# Designing a minibinder for a DUF3237 family protein from Nitrososphaerota

Target sequence: MGLGEKLFEEAGKITAFKVIKVHPFEGTTTEVTFRSDIRGIGRFPNGKNVASGTMTKYPHGIIDAAWQGTLTTEHGEEFMWWGHEKSGVLKDGKIRGLNIVTGFTNSENLSWMNKLIIVVELAASVYSDEFCATAYEWSIAAG

Starting binder: MSPELRKAIEEAIEEREKKYGTSPYAVLVILDEASEEIAEQFGMSKEDAYKAVGEIIIERYPNRS

Predicted starting complex, target first:
Amino acid sequence: MGLGEKLFEEAGKITAFKVIKVHPFEGTTTEVTFRSDIRGIGRFPNGKNVASGTMTKYPHGIIDAAWQGTLTTEHGEEFMWWGHEKSGVLKDGKIRGLNIVTGFTNSENLSWMNKLIIVVELAASVYSDEFCATAYEWSIAAG
Amino acid sequence: MSPELRKAIEEAIEEREKKYGTSPYAVLVILDEASEEIAEQFGMSKEDAYKAVGEIIIERYPNRS
């Protein structure tokens, strides 16, 4: 199927990082943390996100990242999520990529989110520790 | 590492820190670009330059808090 409804917009900031590995074939890996604000669209809630993960940049330019985080909604509900990102650096220093996210919540009001596959389109820059993103549903529950 | 190589690596990194800053995306790009420059300047293999520059990068970015 394809991208479906827009779920949210995100604006975030990298809050800490360190370089943990440098290898000529396996790439260079950083541990990273970030925080972001989530503006929900439709039924997706507003909230604040705190996340951590690793980013590995390969010598030929692709960035592979693994993320984990918790979205806390403006009503105090929590959605724990895990994501896998592929991104790259353009000639002008812009960074574009996709993060595929699934997660889990015990909230009755948000239980529909447990079945989502979320596709997050990342926009970042080598010149900044800030980023933004737009997220879409990839529905597998069309049955 | 020789003092000459170390100085060249530090200068290559510093030049690019001025251009890109020091975000995690910047540091990854800095490593790649500085390594290419050092490999050419010193006649090193790409792998050897990457390792040498990487040692200095790790020293410079142990943790940002």
């Amino acid at each position: 199927m394809g991208l479906g409804e827009k779920l949210f917009e995100e604006a975030g900031k990298i809050t800490a990082f360190k370089v943990i590995k440098v290898h000529p074939f396996e790439g260079t890996t950083t541990e990273v943390t970030f925080r972001s604000d989530i503006r929900g669209i439709g039924r997706f809630p507003n909230g604040k996100n705190v996340a951590s993960g690793t980013m590995t940049k390969y010598p030929h330019g692709i960035i592979d990242a693994a993320w984990q985080g918790t979205l806390t909604t403006e009503h105090g509900e929590e959605f724990m999520w895990w994501g896998h990102e592929k991104s790259g650096v353009l000639k002008d220093g812009k960074i574009r990529g996709l993060n595929i996210v699934t997660g889990f919540t015990n909230s009755e009001n948000l239980s529909w989110m447990n079945k989502l596959i979320i596709v997050v389109e990342l926009a970042a820059s080598v010149y900044s520790d800030e980023f933004c993103a737009t997220a879409y549903e990839w529905s597998i529950a069309a049955g | 590492m020789s003092p000459e190589l170390r100085k060249a690596i530090e200068e290559a990194i510093e030049e690019r820190e001025k251009k890109y800053g020091t975000s995690p995306y910047a540091v990854l790009v800095i490593l790649d670009e500085a390594s290419e420059e050092i490999a050419e300047q010193f006649g090193m293999s790409k792998e050897d330059a990457y390792k040498a520059v990487g040692e200095i990068i790790i020293e410079r970015y142990p943790n940002r808090s």

All structures and binding effects described here are computed predictions, not measurements.

## Design 1

What do p.Tyr20Met, in a binder loop, and p.Leu31Lys, in binder helix 2, do to the starting design?

Prediction: The design ranks lower, and the start remains the current lead. Originally, Tyr20 rests against target Val126 and Tyr127, and Leu31 against target Val22 and Thr28. The variant cannot be placed reliably on the target, so its contacts are unknown.

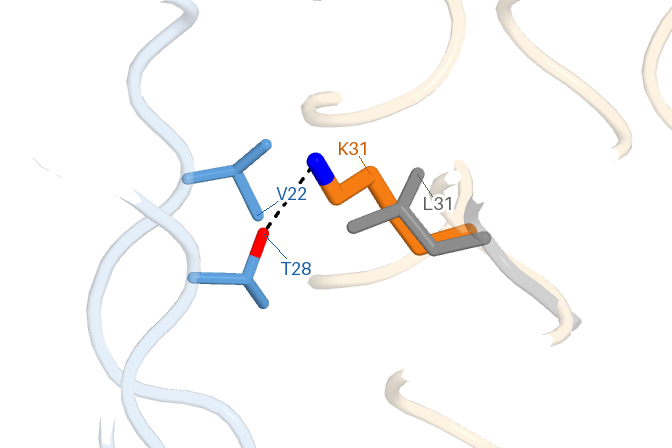
The p.Leu31Lys change beside target Val22 and Thr28, with the old side chain gray, the new one orange and target residues blue. Throughout, dashed lines are the polar contacts of just the one model drawn; the text follows the consensus of the predictions, so the two can differ.

## Design 2

How does the binder fare with p.Tyr20Leu and, in helix 2, p.Leu28Thr?

Prediction: Predicted affinity is lower. Leu20 keeps target Tyr127 but loses Val126. The binder's new Thr28 still meets target Thr28 and Lys57, while its Val29 leaves target Val89. Smaller side chains may cover the surface less well, though either change could be responsible.

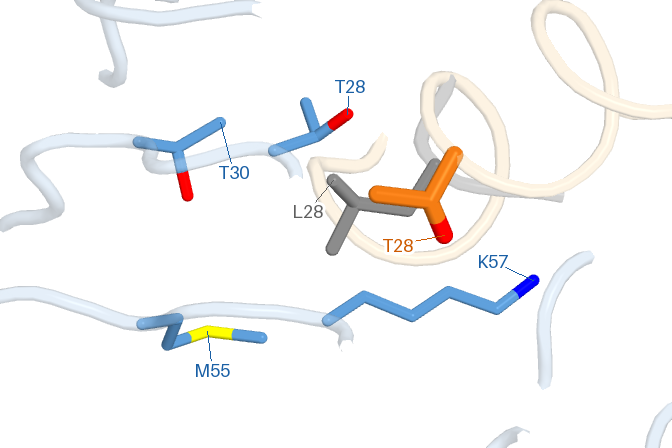
The p.Leu28Thr change with target Thr28, Thr30, Met55 and Lys57.

## Design 3

What is the effect of p.Ile58Val in helix 3?

Prediction: The rank is about the same, and the current lead stays. Isoleucine packs against target Val19 and Val22, whereas the shorter valine only grazes them. Close packing here seems to contribute little.

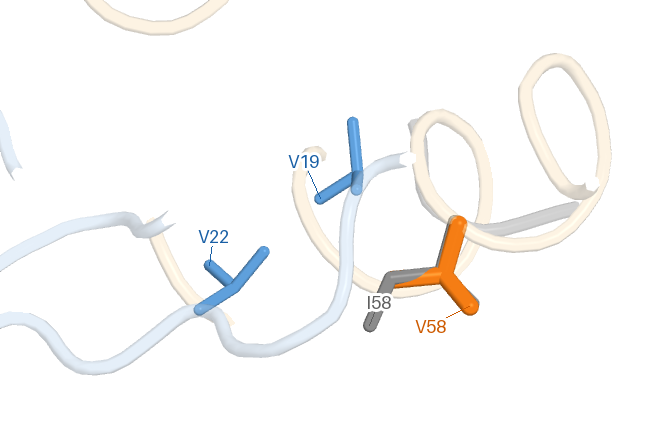
The p.Ile58Val change with target Val19 and Val22.

## Design 4

What follows from p.Arg64Tyr in the binder's C-terminal tail?

Prediction: The rank hardly moves, and the change is not kept. Arg64 lies against target Phe17 and shares a backbone hydrogen bond with it. Tyr64 makes no lasting contact, suggesting that this attachment is dispensable.

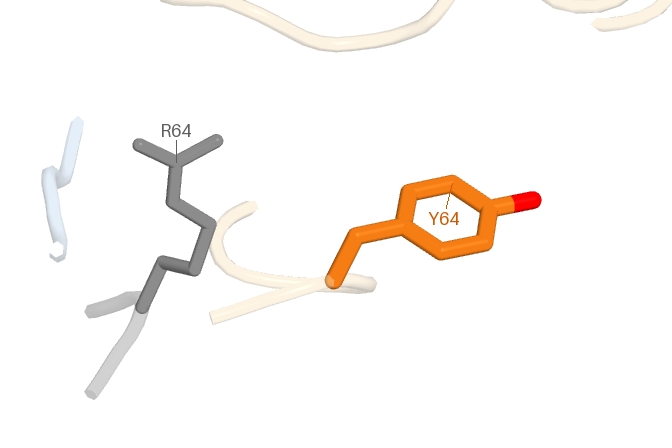
The p.Arg64Tyr change, with the old binder laid onto the new pose and no target residue near enough to draw.

## Design 5

How does p.Val29Phe in helix 2 affect the complex?

Prediction: It is predicted to destabilize the complex. Phenylalanine keeps valine's contact with target Val89 and adds Val126. The extra contact does not explain the decline; the ring may be too bulky here.

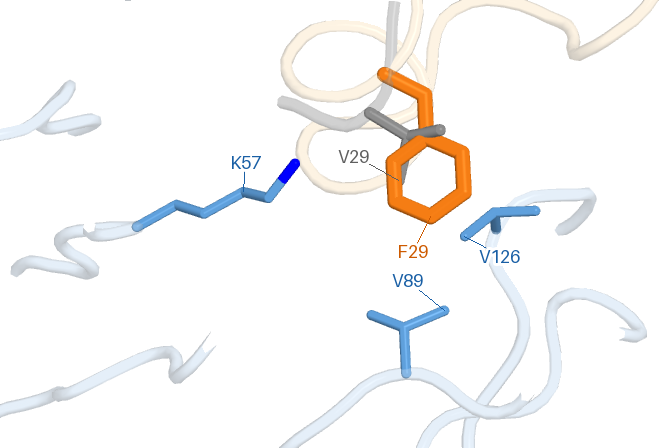
The p.Val29Phe change with target Lys57, Val89 and Val126.

## Design 6

Where does p.Lys51Phe in helix 3 leave the binder?

Prediction: It ranks about level with the current lead, which stays. Lysine touches Pro24 in a target loop, and phenylalanine reaches target His23 as well. The added aromatic surface brings no evident benefit.

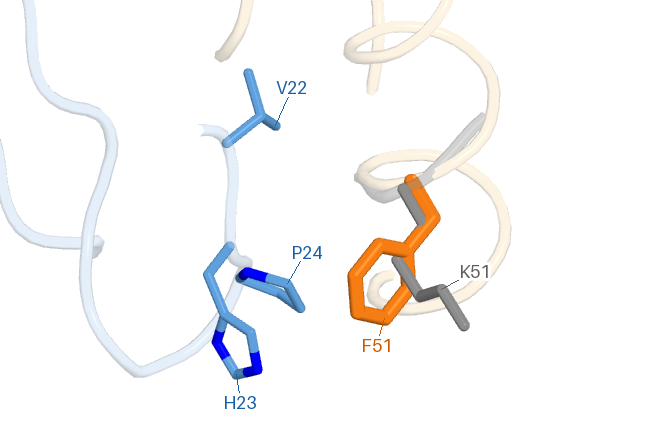
The p.Lys51Phe change with target Val22, His23 and Pro24.

## Design 7

What happens with p.Pro24Arg at the start of helix 2?

Prediction: This is a poorer predicted binder. Arginine retains proline's contacts with target Ile14, Phe17 and Met55, reaches Val32, and hydrogen-bonds through its backbone to Asp129. Binder Tyr25, however, loses target Ile14. A rigid, nonpolar ring probably suits this helix start and hydrophobic patch better than a flexible, charged chain.

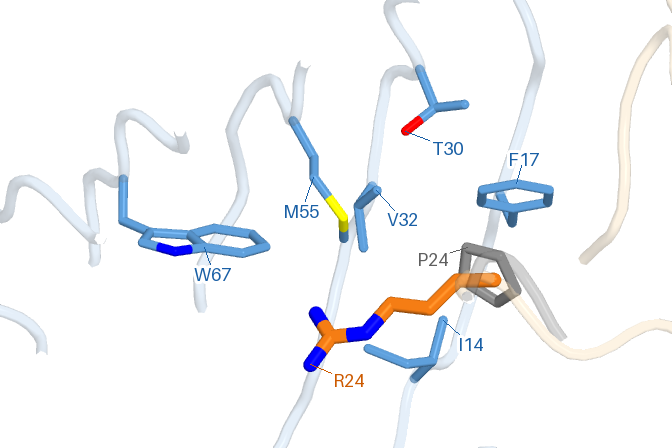
The p.Pro24Arg change with target Ile14, Phe17, Val32 and Met55.

## Design 8

How do p.Tyr20Phe and p.Pro24Lys perform together?

Prediction: The pair ranks worse. Phe20 preserves tyrosine's contacts with target Val126 and Tyr127. Lys24 gains a salt bridge and a backbone hydrogen bond to target Asp129 but leaves Met55, and binder Tyr25 loses target Ile63. The new polar bonds may not repay the lost packing, although the lysine is not tested alone.

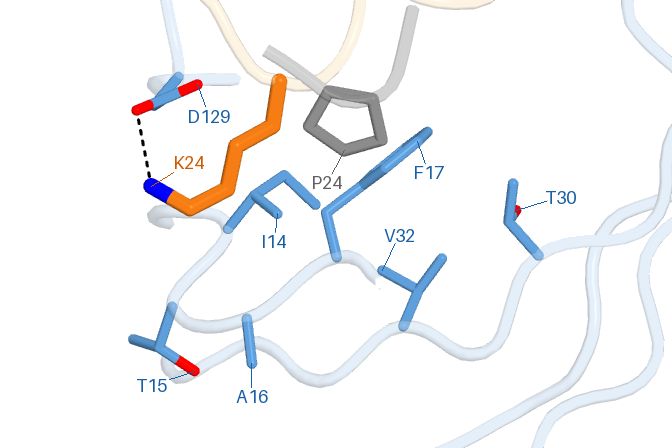
The p.Pro24Lys change with target Ile14, Ala16, Phe17 and Asp129.

## Design 9

What comes of p.Asp32His in helix 2 with p.Tyr50Trp in helix 3?

Prediction: Predicted affinity is much lower. In the current lead, Asp32 forms a salt bridge with target Lys57, while Tyr50 lies against target Val22, His23 and Pro24 and hydrogen-bonds to Thr28. The changes remove both the negative charge and the hydroxyl. No dependable binding arrangement emerges, and their effects cannot be separated.

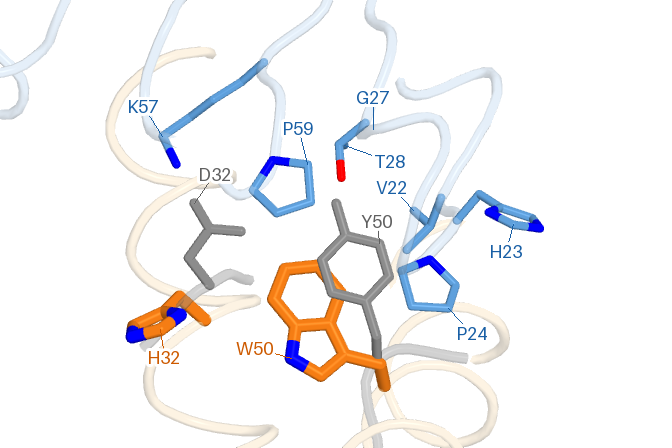
The p.Tyr50Trp and p.Asp32His changes with target Val22, His23, Pro24, Thr28 and Lys57.

## Design 10

How does the binder respond to p.Lys19Asn in helix 1 and p.Arg64Met in the tail?

Prediction: It ranks higher and becomes the current lead, carrying both changes forward. Residue 19 still only brushes target Tyr127, and Met64 keeps arginine's packing and backbone bond with target Phe17. Elsewhere, binder Gly21 gains a backbone hydrogen bond with target Val126, and binder Pro24 reaches target Thr30. Binder Tyr25 trades target Ile14 and Val126 for a hydrogen bond to Glu85. The benefit may come from this resettling, with neither change individually credited.

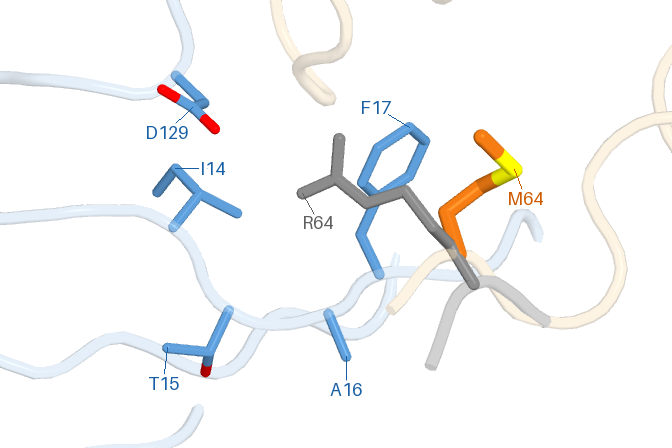
The p.Arg64Met change with target Ala16, Phe17 and Asp129.

## Design 11

What do p.Pro24Leu and p.Tyr25Arg do at the start of helix 2?

Prediction: They are predicted to destabilize the complex. Leu24 keeps proline's partners and adds a backbone hydrogen bond to target Asp129. Arg25 touches only target Ile95 and Val126, giving up tyrosine's contacts with Met55, Ile63, Ala124 and Glu85. Charge probably suits this largely hydrophobic patch poorly, and losing proline may also matter.

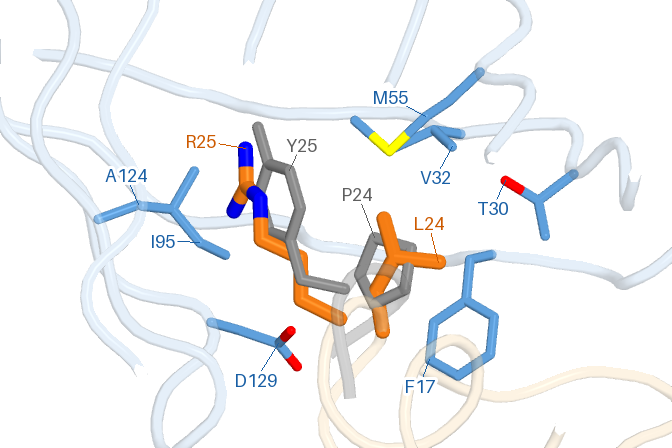
The p.Tyr25Arg and p.Pro24Leu changes with target Phe17, Met55, Ile95, Ala124 and Asp129.

## Design 12

What results from p.Ala26Glu in helix 2 and p.Tyr61Phe in helix 3?

Prediction: The design ranks far worse. Beforehand, Ala26 touches target Val126, while Tyr61 packs against target Phe17 and shares a backbone hydrogen bond with Val19. The variant's position on the target is too uncertain to read. A larger, charged residue beside Val126 is a plausible but unconfirmed cause.

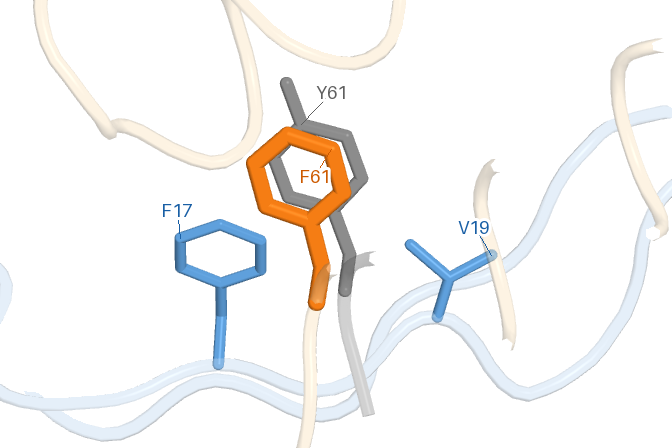
The p.Tyr61Phe change with target Phe17 and Val19.

## Design 13

How does p.Leu28Phe in the middle of the helix 2 contact face perform?

Prediction: It gives a better predicted binder, which becomes the current lead. Phenylalanine keeps leucine's contacts with target Thr28, Thr30, Met55 and Lys57 and extends to Ile63. The broad ring probably covers these strands more fully. The gain comes even though binder Tyr25 loses its hydrogen bond to target Glu85.

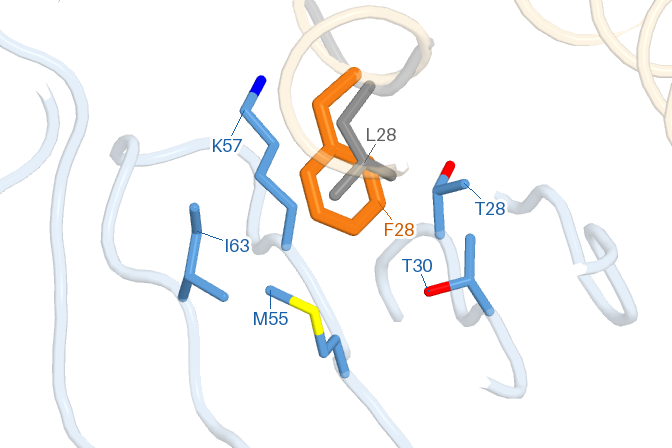
The p.Leu28Phe change with target Thr28, Thr30, Met55, Lys57 and Ile63.

## Design 14

What is the outcome of p.Pro24Asp with p.Ala26Ser?

Prediction: The pair ranks lower. Asp24 hydrogen-bonds to target Thr30 but loses proline's contacts with Val32 and Met55. Ser26, like alanine, scarcely reaches target Val126, and binder Gly21 loses its backbone bond to that residue. Placing a carboxylate among nonpolar side chains may be costly.

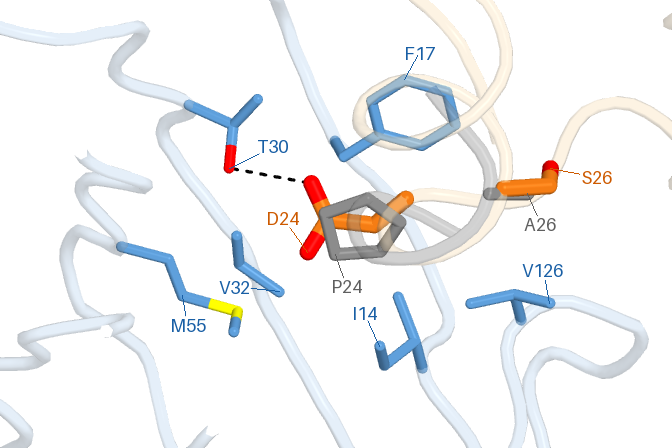
The p.Pro24Asp and p.Ala26Ser changes with target Phe17, Thr30, Val32, Met55 and Val126.

## Design 15

What does p.Ala26Leu do on its own?

Prediction: Predicted affinity is far lower. Alanine sits at the edge of contact with target Val126, yet the larger leucine finds no stable partner. Binder Gly21 loses its backbone bond to target Val126, and binder Tyr61 loses its packing against target Val19. Bulk here may disturb how the neighboring binder loop sits.

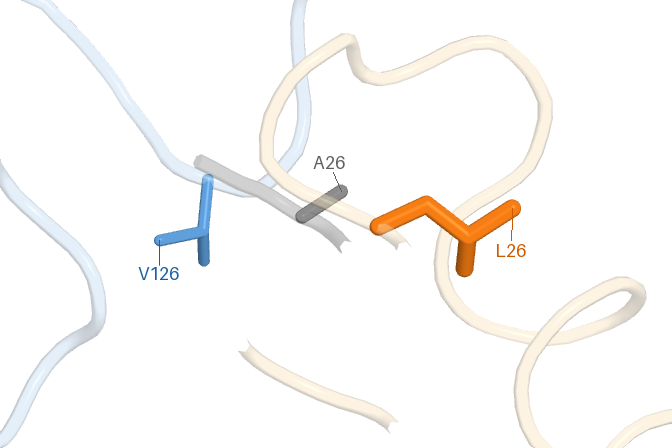
The p.Ala26Leu change with target Val126.

## Design 16

How do p.Phe28Val and p.Val29Ile affect helix 2's contacts and the binder's rank?

Prediction: The design ranks much worse. Val28 keeps target Thr28 and Lys57 but loses Thr30, Met55 and Ile63. Ile29 packs against target Val89, which valine only skims in the current lead. Removing the ring is the likelier cause, given its benefit in design 13.

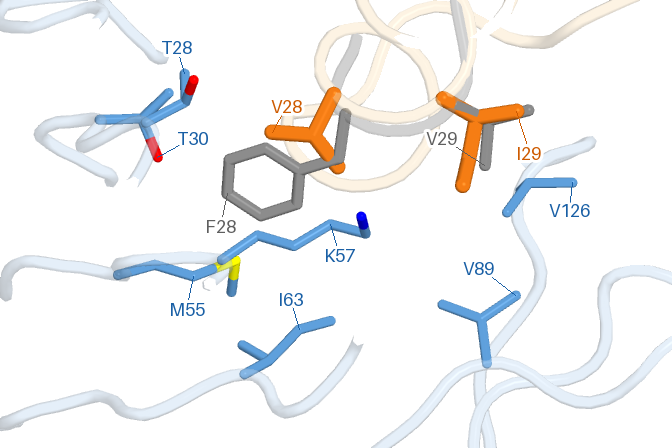
The p.Phe28Val and p.Val29Ile changes with target Thr30, Met55, Ile63 and Val89.

## Design 17

What happens with p.Ser23Thr, just before helix 2, and p.Pro62Ala, just after helix 3?

Prediction: The design ranks better and takes over as the current lead, with both changes. Ser23 makes only glancing contacts, whereas Thr23 packs against target Val126 and Ser128. Binder Thr22 gains target Phe17, and binder Ala26 regains target Val126. Residue 62 remains marginal to target Lys18. Threonine's extra methyl may help seat the loop, but its effect is not isolated.

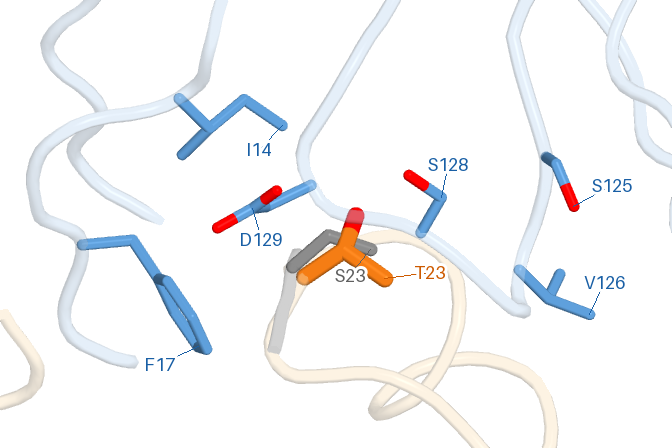
The p.Ser23Thr change with target Phe17, Val126, Ser128 and Asp129.

## Design 18

How does the binder fare with p.Phe28Glu and p.Tyr61Phe?

Prediction: It is a poorer predicted binder. Glu28 hydrogen-bonds to target Thr28 and touches Lys57 but abandons Thr30, Met55 and Ile63. Binder Asp32 also loses its salt bridge to target Lys57. Phe61 preserves tyrosine's contacts with target Phe17 and Val19, which points toward position 28 as the cause.

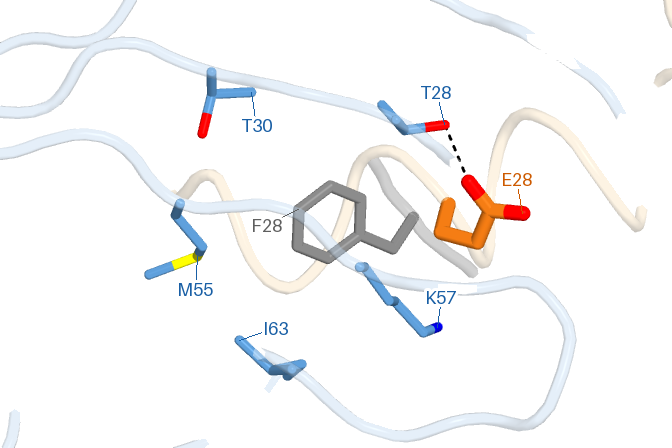
The p.Phe28Glu change with target Thr28, Thr30, Met55, Lys57 and Ile63.

## Design 19

What do p.Tyr25Met and p.Asp32Ser do together?

Prediction: They are predicted to destabilize the complex greatly. Met25 keeps target Met55 and Ile95 and gains Ile14, but loses tyrosine's contacts with Ile63, Ala124 and Val126. Ser32 cannot replace the salt bridge to target Lys57 and has no persistent partner. Either loss, or both, could account for the drop.

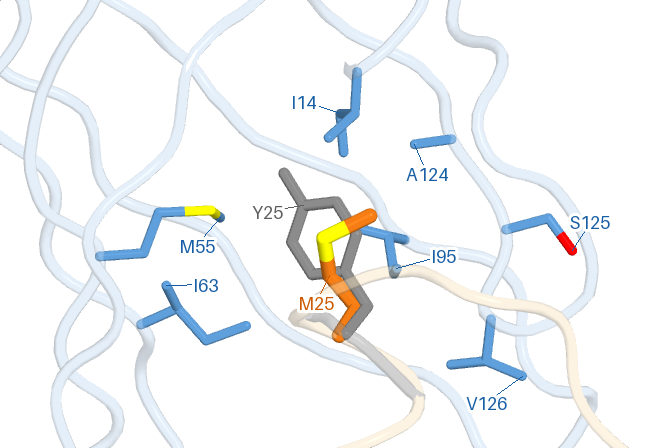
The p.Tyr25Met change with target Ile14, Met55, Ile63, Ile95, Ala124 and Val126.

## What this target wants from a binder

Design 17 is the best overall and ranks far higher than the start, with a confidently predicted interface. It carries p.Lys19Asn, p.Ser23Thr, p.Leu28Phe, p.Pro62Ala and p.Arg64Met.

Final binder: MSPELRKAIEEAIEEREKNYGTTPYAVFVILDEASEEIAEQFGMSKEDAYKAVGEIIIERYANMS

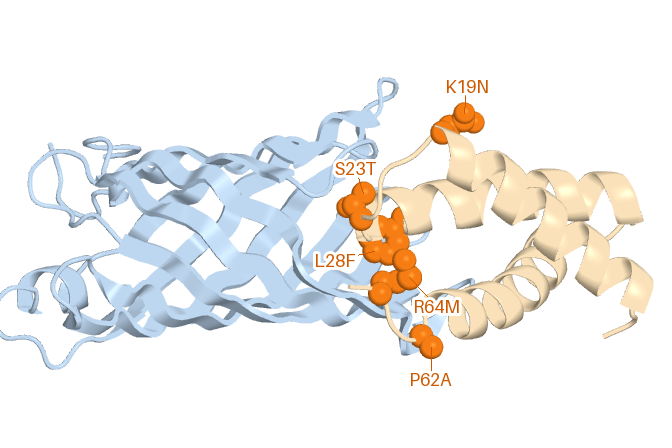
The whole final complex, with the target pale blue, the binder pale orange and side chains that differ from the start as orange spheres.

The predictions favor a binder whose helix 2 lays nonpolar and aromatic side chains across the target's strands. They favor proline at position 24, against target Ile14, Phe17 and Met55, and tyrosine at 25, against target Ile63, Ile95 and Ala124. Phenylalanine at 28, reaching from target Thr28 to Ile63, is the only improvement traced to a single change. Small residues suit the flanks: alanine at 26 and valine at 29.

Around this core, the predictions favor keeping binder Tyr20 and Thr23 by target Val126, Leu31 by target Val22, Asp32 paired with target Lys57, and Tyr50 against the target's His23–Pro24 loop. That evidence comes only from paired changes. Binder Tyr61 supplies a ring and a backbone bond at target Phe17 and Val19, while positions 51, 58 and 64 tolerate the replacements tried.

The predictions argue against bulk at binder positions 26 and 29, shrinking residue 28, and placing charge at 24, 25 or 28, even where it brings a new hydrogen bond or salt bridge.